Target, tagatose-bisphosphate aldolase from Streptococcus: MAILKIYSRLLGSILKKTHEIVFVVNFRKLGYIPEFDESFKLIGKWYVTTTDEWVCHSDYDFNEFQKLFLRIVKIQDSEKTLVNFSTDYYPYGLVM

Starting design, a 64-residue minibinder: MSLERLRRFVREKLGPFGEFELEARPGEITIRLRGREITFYPANEDDFEFYQHAILRWKLKNFQ

Predicted structure:
């Protein structure tokens, strides 16, 4: 039973990493970069770059992530359709 | 996060494309390679995993 518990814990750790989704939020159509609100940290782990993209590693699914992002972001309601959402694959090759 | 660990990773993944420059400041990493430049600003705690993803994404979009 101890060996089975060890495999179960290892499998759980692997599944946790494979359940994260990498979201890419692109602001090219919006035309400016909105302010990064601290509340965004509630929906995932972020980095921003000198490009027009923000990247988030999140446990939320695509539809929920979009809804939460648009609730937090401080832009006009008419501008919310100009924010582009896409996904990127998790970089498993980094770990190997 | 160790700057040496980051530099080693950048050399491993980007070194085949030429000489790179790596500048590290608190909350800010800049990479220059073959006339291209990018700066990363992690918003959460400084995590090596996020730099790894950011560097690989930049590599895929800009270099073969």
């Amino acid at each position: 039973m101890a060996i089975l518990k060890i495999y179960s814990r290892l499998l759980g750790s692997i599944l946790k990493k494979t359940h994260e989704i990498v979201f890419v939020v692109n602001f090219r159509k919006l035309g400016y970069i909105p302010e990064f609100d601290e509340s965004f940290k509630l929906i995932g782990k972020w980095y921003v770059t000198t490009t027009d993209e923000w990247v988030c590693h999140s446990d939320y699914d695509f539809n929920e992530f979009q809804k939460l992002f648009l609730r937090i972001v401080k832009i006009q309601d008419s501008e919310k359709t100009l924010v582009n959402f896409s996904t990127d694959y998790y970089p498993y090759g980094l770990v190997m | 996060m160790s700057l040496e660990r980051l530099r080693r990773f950048v050399r491993e993944k980007l070194g085949p494309f030429g000489e790179f420059e790596l500048e590290a400041r608190p909350g800010e990493i800049t990479i220059r390679l073959r006339g291209r430049e990018i700066t990363f600003y992690p918003a959460n705690e400084d995590d090596f995993e996020f730099y790894q993803h950011a560097i690989l994404r930049w590599k895929l979009k800009n270099f073969q």

The site centres on a target strand running from Lys45 through Trp46, Tyr47 and Val48 to Thr49, together with the strand residues Glu53, Val55 and His57. Target loops contribute Phe36, Thr50, Thr51 and Tyr89, and helices add Lys41, Pro91 and Tyr92. Every structure and outcome described here comes from computation, and no affinity has been measured. Each trial is compared with the working design, the best so far. At first this is the starting design, which the model cannot place reliably on the target.

Trial 1 makes the change A54W in the binder's second helix. The model suggests that it leaves affinity for the target lower than before. A methyl group gives way to a bulky indole, which needs much more room. Neither version has a dependable placement, however, so no particular contact can be blamed. Ala54 stays.

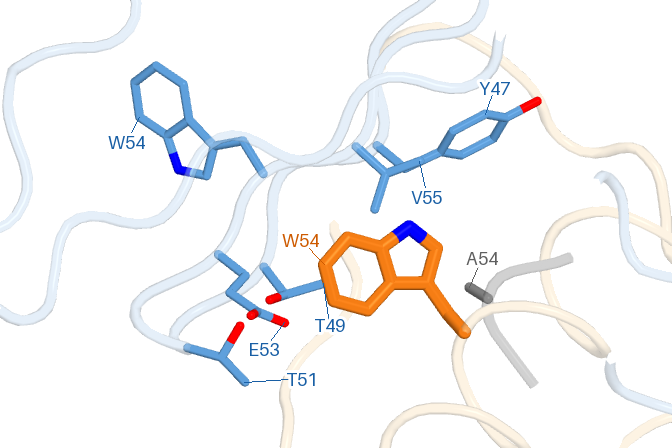
A54W near target Tyr47, Thr49, Thr51, Glu53, Trp54 and Val55, with the old side chain in gray, the new one in orange and target residues in blue. These views use one predicted model apiece and draw its polar contacts as dashes; the text follows the consensus of the predictions, so the two can differ.

Trial 2 tests Q52R in the same helix. If this change is made, predicted binding is likely to be comparable. Arginine adds length and a positive charge where glutamine offers a neutral amide, but the binder's position on the target remains uncertain. The change is not kept.

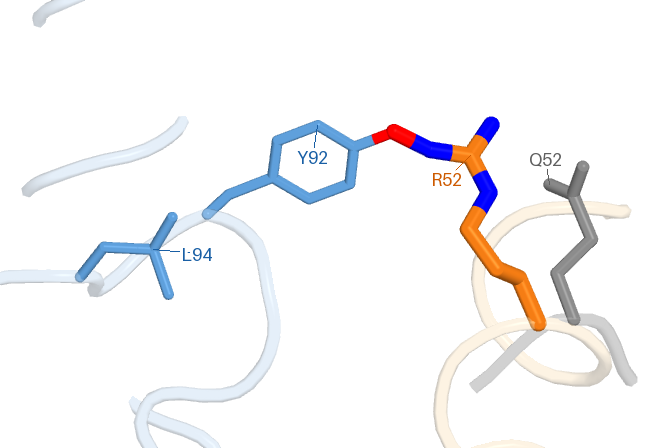
Q52R, shown with target Tyr92 and Leu94.

Trial 3 combines T39K in the binder's third strand with F50S in its second helix. What the pair produces is essentially unaltered predicted binding. Contacts do now emerge: binder Lys39 forms a backbone-to-backbone hydrogen bond with target Val48, and binder Ser50 lies against target Tyr47 and His57, hydrogen bonding to the latter. They bring no clear advantage, and neither change is carried forward.

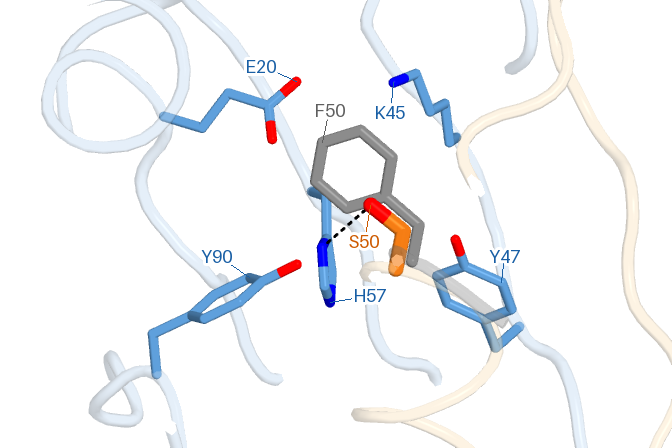
F50S among target Glu20, Lys45, Tyr47, His57 and Tyr90, with the old binder laid onto the new pose.

Trial 4 introduces L56I in the second helix. The model suggests that affinity stays about where it was. The two side chains are hydrophobic isomers that differ in where they branch, and neither gives a well-defined complex. The working design retains Leu56.

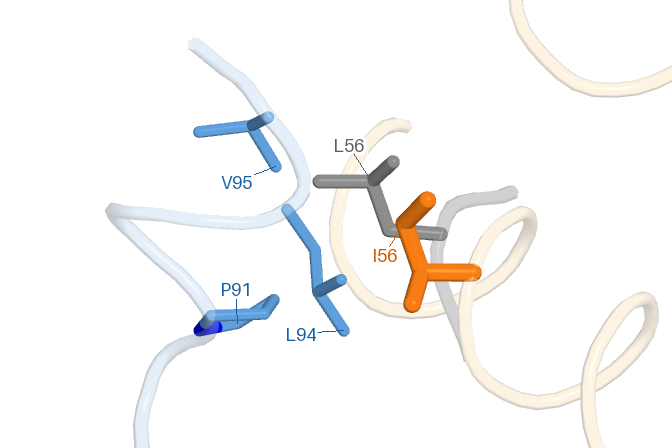
L56I, shown with target Pro91, Leu94 and Val95.

Trial 5 places L60M one turn further along. With this change, modelled binding is likely to be much the same. Methionine is more flexible than leucine and similarly nonpolar, and the binder still has no settled position from which to read contacts. Leu60 remains.

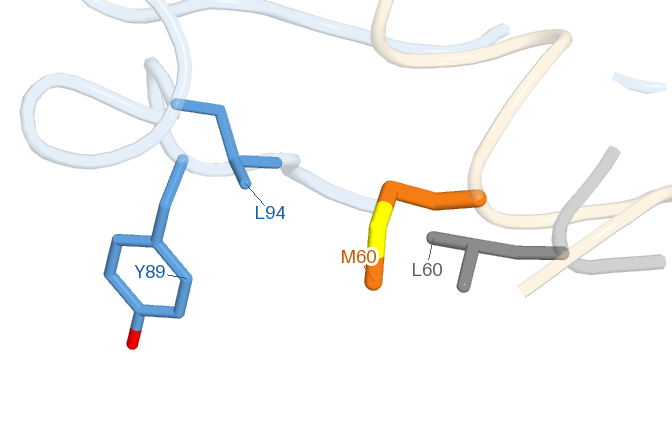
L60M, shown with target Tyr89 and Leu94.

Trial 6 pairs A54S with K61D, both in the second helix. What they produce is weaker predicted binding. One adds a hydroxyl to a small nonpolar side chain, and the other swaps a long positive side chain for a short negative one. The placement is unreliable before and after, and the two effects cannot be separated. Both changes are dropped.

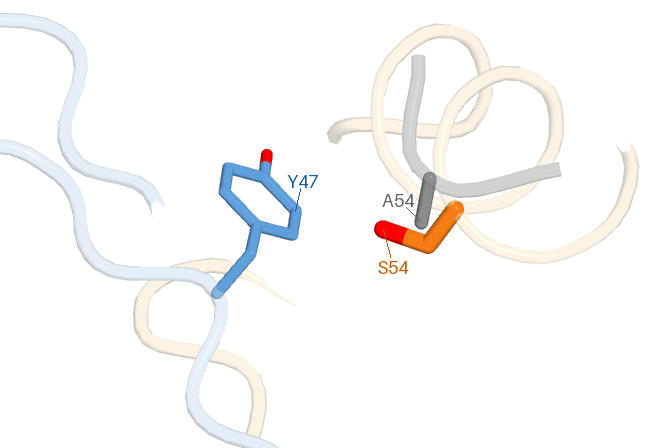
A54S, shown with target Tyr47.

Trial 7 makes E37R in the third strand. The model suggests that this leaves affinity far higher than before. The previously unplaced binder now takes a defined position, with its Arg37 resting against target Thr50. Arginine's long aliphatic stem can cover a threonine side chain, which may help seat this end of the strand. No salt bridge appears for Arg37, and this contact alone hardly explains so large a gain. E37R enters the working design.

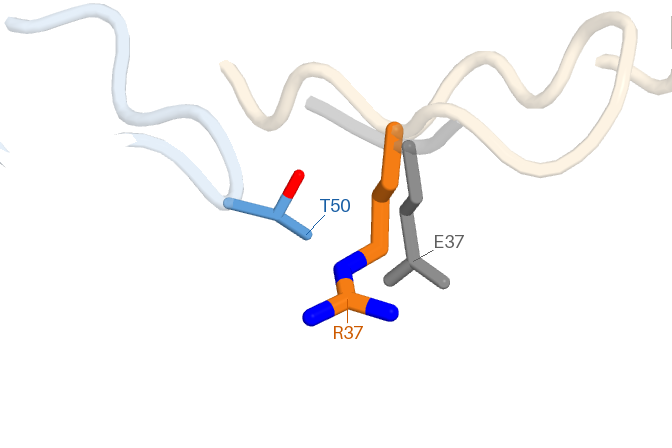
E37R beside target Thr50, with the old binder superimposed on the new pose.

Trial 8 tests F40I, further along that strand. If it is made, predicted binding is likely to be far better. Binder Phe40 and Ile40 both touch target Tyr47, and the contacts that differ lie in the second helix. Binder Arg57 now reaches target Tyr47, while binder His53 gains target Val95 and gives up its contact with target Val22 and its hydrogen bond to target His57. Isoleucine is smaller, and its β-branched shape suits a strand, so it plausibly lets strand and helix settle better around the target tyrosine. F40I is carried forward alongside E37R.

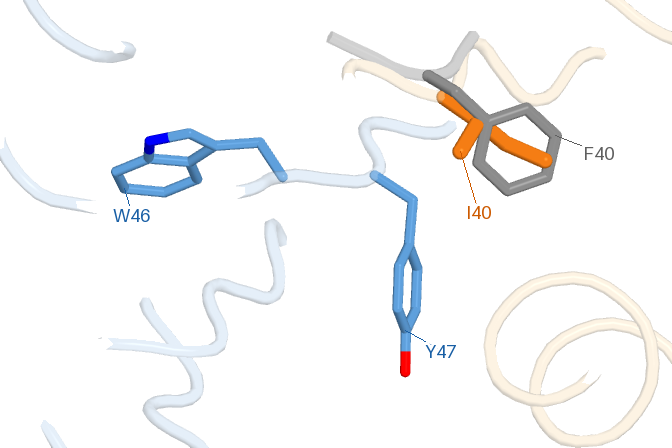
F40I, shown with target Trp46 and Tyr47.

Trial 9 combines T39N in the third strand with F50Q in the second helix. The computed result is much weaker binding. In the working design, binder Thr39 pairs its backbone with target Val48, and binder Phe50 nestles among target Lys45, Trp46, Tyr47 and His57. After the changes, the binder can no longer be placed with confidence. Asparagine favors strands less than threonine does, and glutamine lacks a broad nonpolar ring, so either could contribute. Neither is kept.

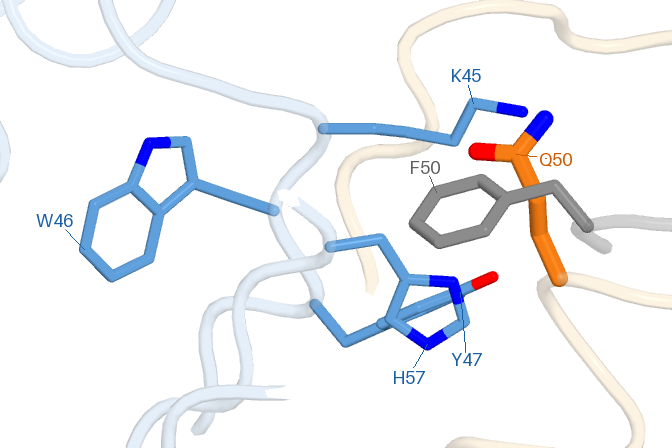
F50Q, shown with target Lys45, Trp46, Tyr47 and His57.

Trial 10 introduces D47Y in the binder loop before the second helix. The model suggests that affinity ends up far lower. Binder Asp47 forms a salt bridge with target Lys45, whereas the tyrosine merely leans on that lysine. The binder also shifts: its Thr39 replaces its Arg37 as the backbone partner of target Thr50, and its Ile38 leaves target Tyr47. The charge pair may therefore help hold the strands in register. Asp47 stays.

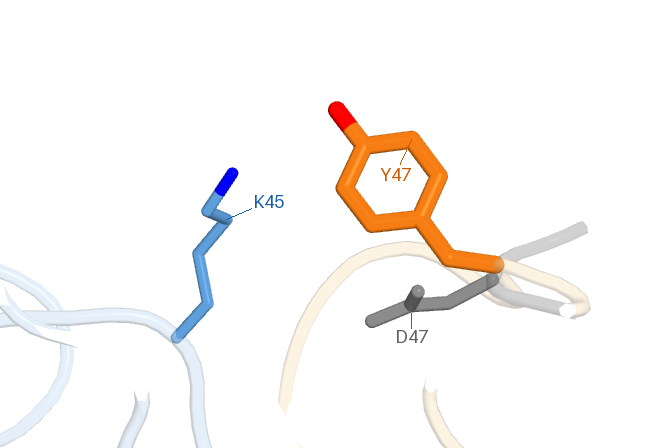
D47Y beside target Lys45, with the old binder laid onto the new pose.

Trial 11 makes R37E and T39I in the third strand. With both in place, predicted binding is likely to be comparable. Binder Glu37 loses arginine's packing against target Thr50, while binder Ile39 adds packing against target Val48. Both positions keep their backbone hydrogen bonds to those residues. The packing differences could cancel, or the backbone pairing may matter more than either side chain. The working design is unchanged.

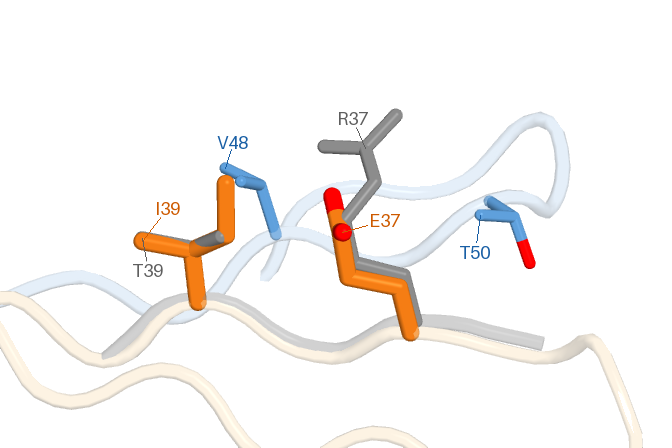
R37E and T39I, shown with target Val48 and Thr50.

Trial 12 tests A43K in the loop after the third strand. What it produces, in the model, is weaker binding. Binder Ala43 touches target Lys45. Lys43 instead lies against target Phe36, Trp46 and Val48, with backbone hydrogen bonds to target Lys41 and Trp46. The binder slides so that its Thr39 pairs with target Thr50 and its Tyr41 with target Val48, while its Arg37 and Ile38 lose target Thr50 and Tyr47, respectively. The lysine's new contacts apparently do not repay the shift in register, and Ala43 is retained.

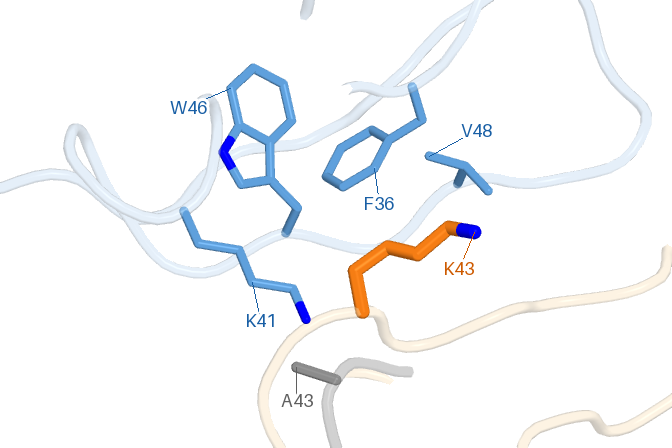
A43K among target Phe36, Lys41, Trp46 and Val48, with the old binder superimposed on the new pose.

Trial 13 makes R37T in the third strand. The model suggests that this leaves affinity much lower than before. Binder Arg37 both packs against target Thr50 and pairs with its backbone, but Thr37 only grazes it. Binder Ala43 loses target Lys45, and binder His53 moves from target Val95 to target Tyr47 and His57. Since glutamate preserves the backbone bond in trial 11, the trouble may be threonine's short, branched shape more than the loss of positive charge. Arg37 stays.

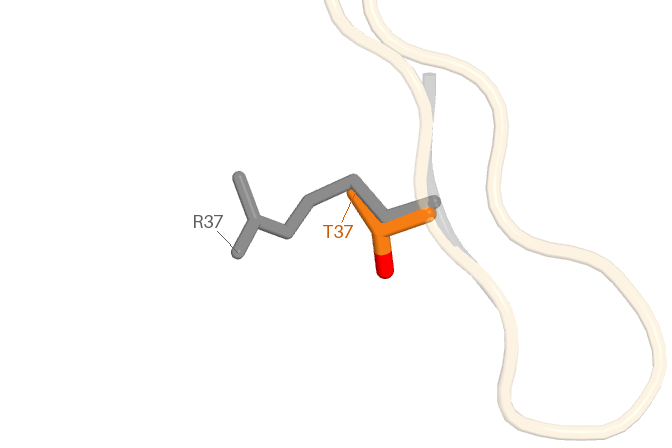
R37T with the old binder laid onto the new pose and no target residue near enough to draw.

Trial 14 combines R25K in the first strand with R57F in the second helix. If both are made, predicted binding is likely to be better. Binder position 25 has no lasting contact with the target in either form. Binder Arg57 touches target Tyr47 and forms a salt bridge with target Asp88, whereas Phe57 gives up that bridge and sits among target Tyr47, Val55 and Tyr89. Binder Lys61 gains a salt bridge with target Glu53, while binder Ile40 and His53 lose target Tyr47 and Val95, respectively. A phenyl ring suits this aromatic and aliphatic patch, making R57F the likelier cause, although it is not tested alone. Both changes join the working design.

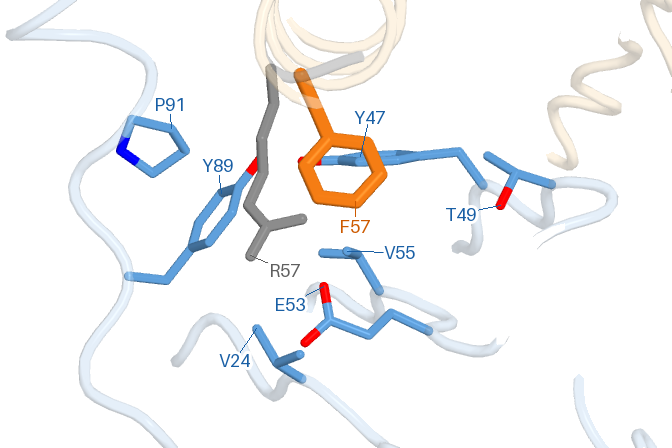
R57F, shown with target Val24, Tyr47, Thr49, Glu53, Val55, Tyr89 and Pro91.

Trial 15 introduces F50H in the second helix. What it produces is far weaker predicted binding. Like phenylalanine, binder His50 touches target Lys45, Trp46, Tyr47 and His57, and it adds a hydrogen bond to the Trp46 backbone. Binder Ile40 also regains target Tyr47. The contacts thus do not explain the loss. One possibility is that burying a smaller, polar ring costs more than the new hydrogen bond returns. The change is discarded.

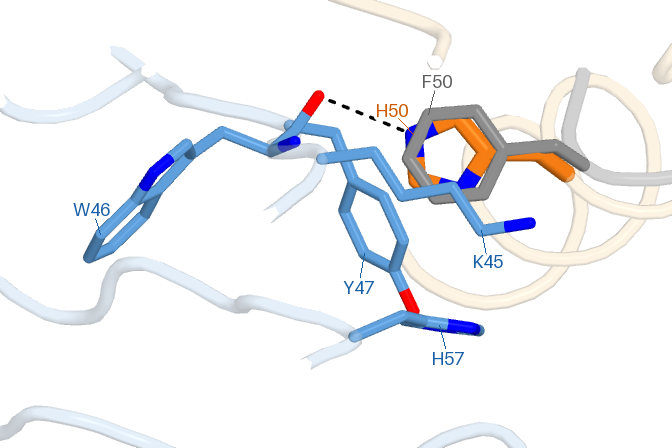
F50H among target Lys45, Trp46, Tyr47 and His57.

Trial 16 tests R37E on its own. The model suggests that affinity remains roughly where it was. Binder Glu37 loses the packing against target Thr50 but keeps the backbone pairing and adds a further hydrogen bond there, and binder Leu60 picks up target Leu94. The large benefit of arginine in trial 7 evidently depends on context, perhaps because the later changes now hold the binder in place. The working design keeps Arg37.

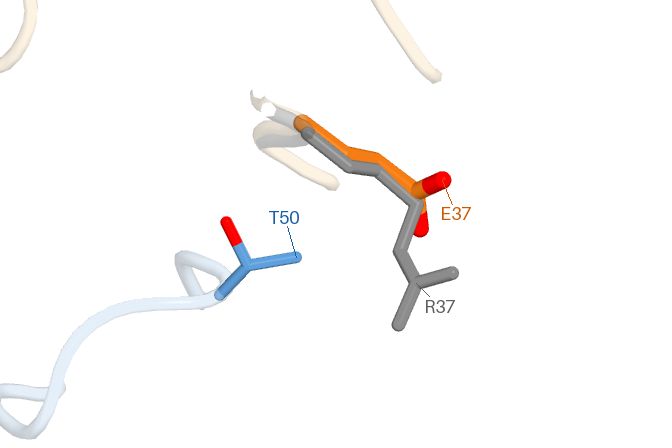
R37E beside target Thr50.

Trial 17 makes F50Y in the second helix. With this change, modelled binding is likely to be far poorer. Tyrosine adds only a hydroxyl, yet the fit of binder Phe50 against target Lys45, Trp46, Tyr47 and His57 gives way to a complex with no reliable arrangement. Together with the histidine result, this suggests a snug site that prefers a nonpolar ring. The neutral outcome with serine in trial 3 comes from a design that had no settled interface to lose. Phe50 stays.

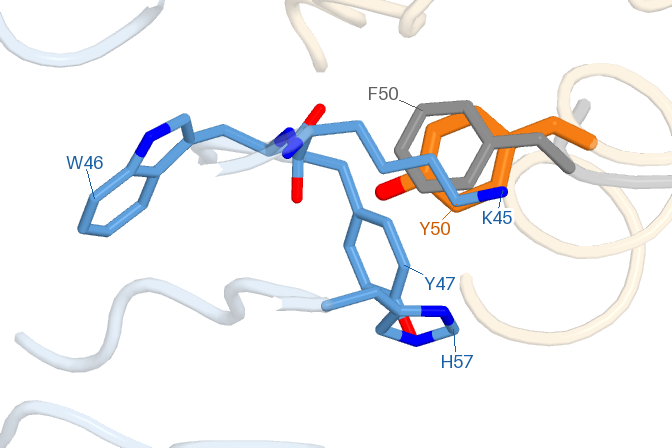
F50Y, shown with target Lys45, Trp46, Tyr47 and His57.

Trial 18 places H53W in the same helix. The computed effect is essentially unaltered binding. Binder His53 lies against target His57 and Tyr92, while Trp53 keeps the first and exchanges the second for target Tyr47. Binder Arg37 adds a backbone hydrogen bond to target Thr50. There seems to be room for a larger ring here but little reward for it, and the change is not adopted.

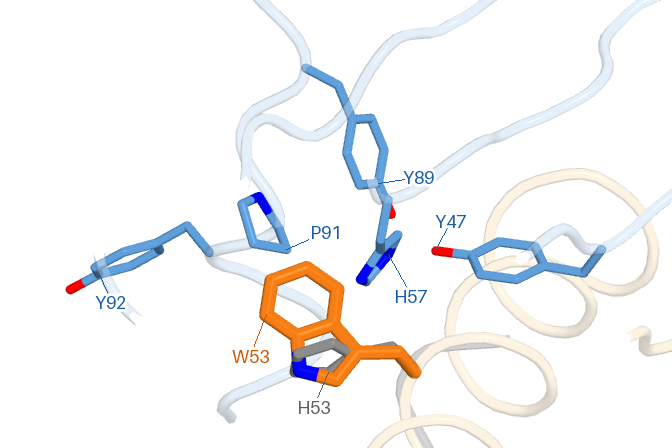
H53W among target Tyr47, His57, Tyr89, Pro91 and Tyr92.

Trial 19 pairs Y41L in the third strand with K59R in the second helix. The model suggests that they leave affinity far lower than before. Binder Tyr41 spans target Phe36, Lys41, Trp46 and Val48 and pairs with the Trp46 backbone. Leu41 retains all of this except the Val48 contact. Elsewhere, binder Arg37 loses its backbone bond to target Thr50, binder Ala43 leaves target Lys45, and binder Lys61 loses its bridge to target Glu53, although binder Leu56 gains target Val95. Binder position 59 makes no consistent target contact either way, so losing the aromatic ring is the more plausible cause, though it is not isolated. Neither change is kept.

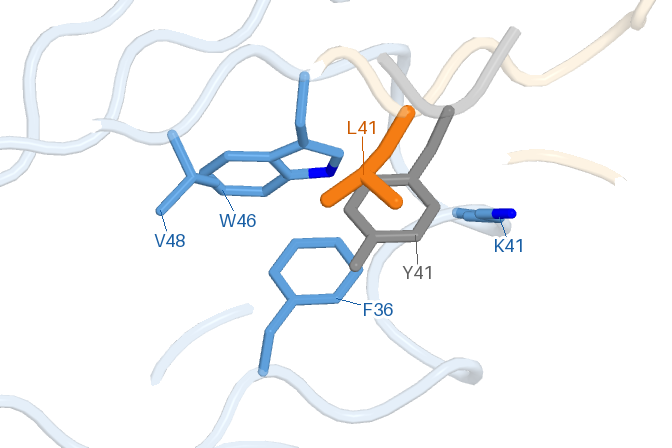
Y41L, shown with target Phe36, Lys41, Trp46 and Val48.

The best design overall is the one from trial 14, carrying R25K, E37R, F40I and R57F. Its modelled interface is confident, and it is predicted to bind far better than the starting design.

Final design: MSLERLRRFVREKLGPFGEFELEAKPGEITIRLRGRRITIYPANEDDFEFYQHAILFWKLKNFQ

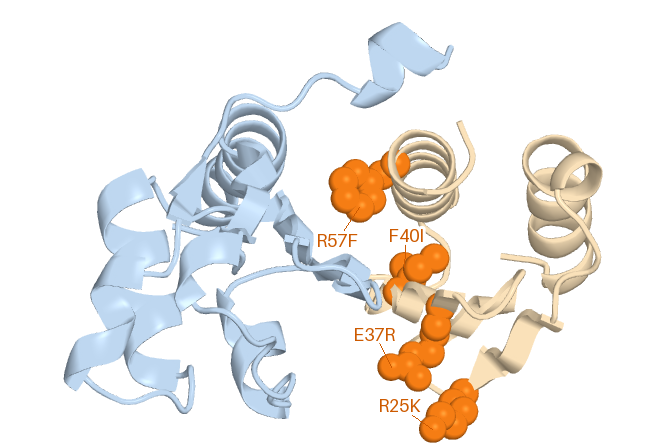
The whole final complex, with the target in pale blue, the binder in pale orange and side chains that differ from the start as orange spheres.

Against this target, the predictions favor a binder strand whose positions 37, 39 and 41 pair with the backbones of target Thr50, Val48 and Trp46. Binder position 37 takes a long side chain, with arginine or glutamate serving once the interface is established. Isoleucine is preferred to phenylalanine at 40, and tyrosine probably to leucine at 41. In the following binder loop, a small Ala43 and an acidic Asp47, both facing target Lys45, appear to preserve the register.

On the binder helix, the predictions favor Phe50 against target Tyr47 and His57, and probably Phe57 against target Tyr47, Val55 and Tyr89, with a small Ala54 between the two rings. Binder Leu56 and Leu60 cover target Tyr92 and Pro91, binder Lys61 pairs with target Glu53, and binder position 53 accepts histidine or tryptophan. The binder changes to avoid are polar groups at 50, threonine at 37, a bulky residue at 54, and loop substitutions that remove the salt bridge to target Lys45 or slide the strand along the target.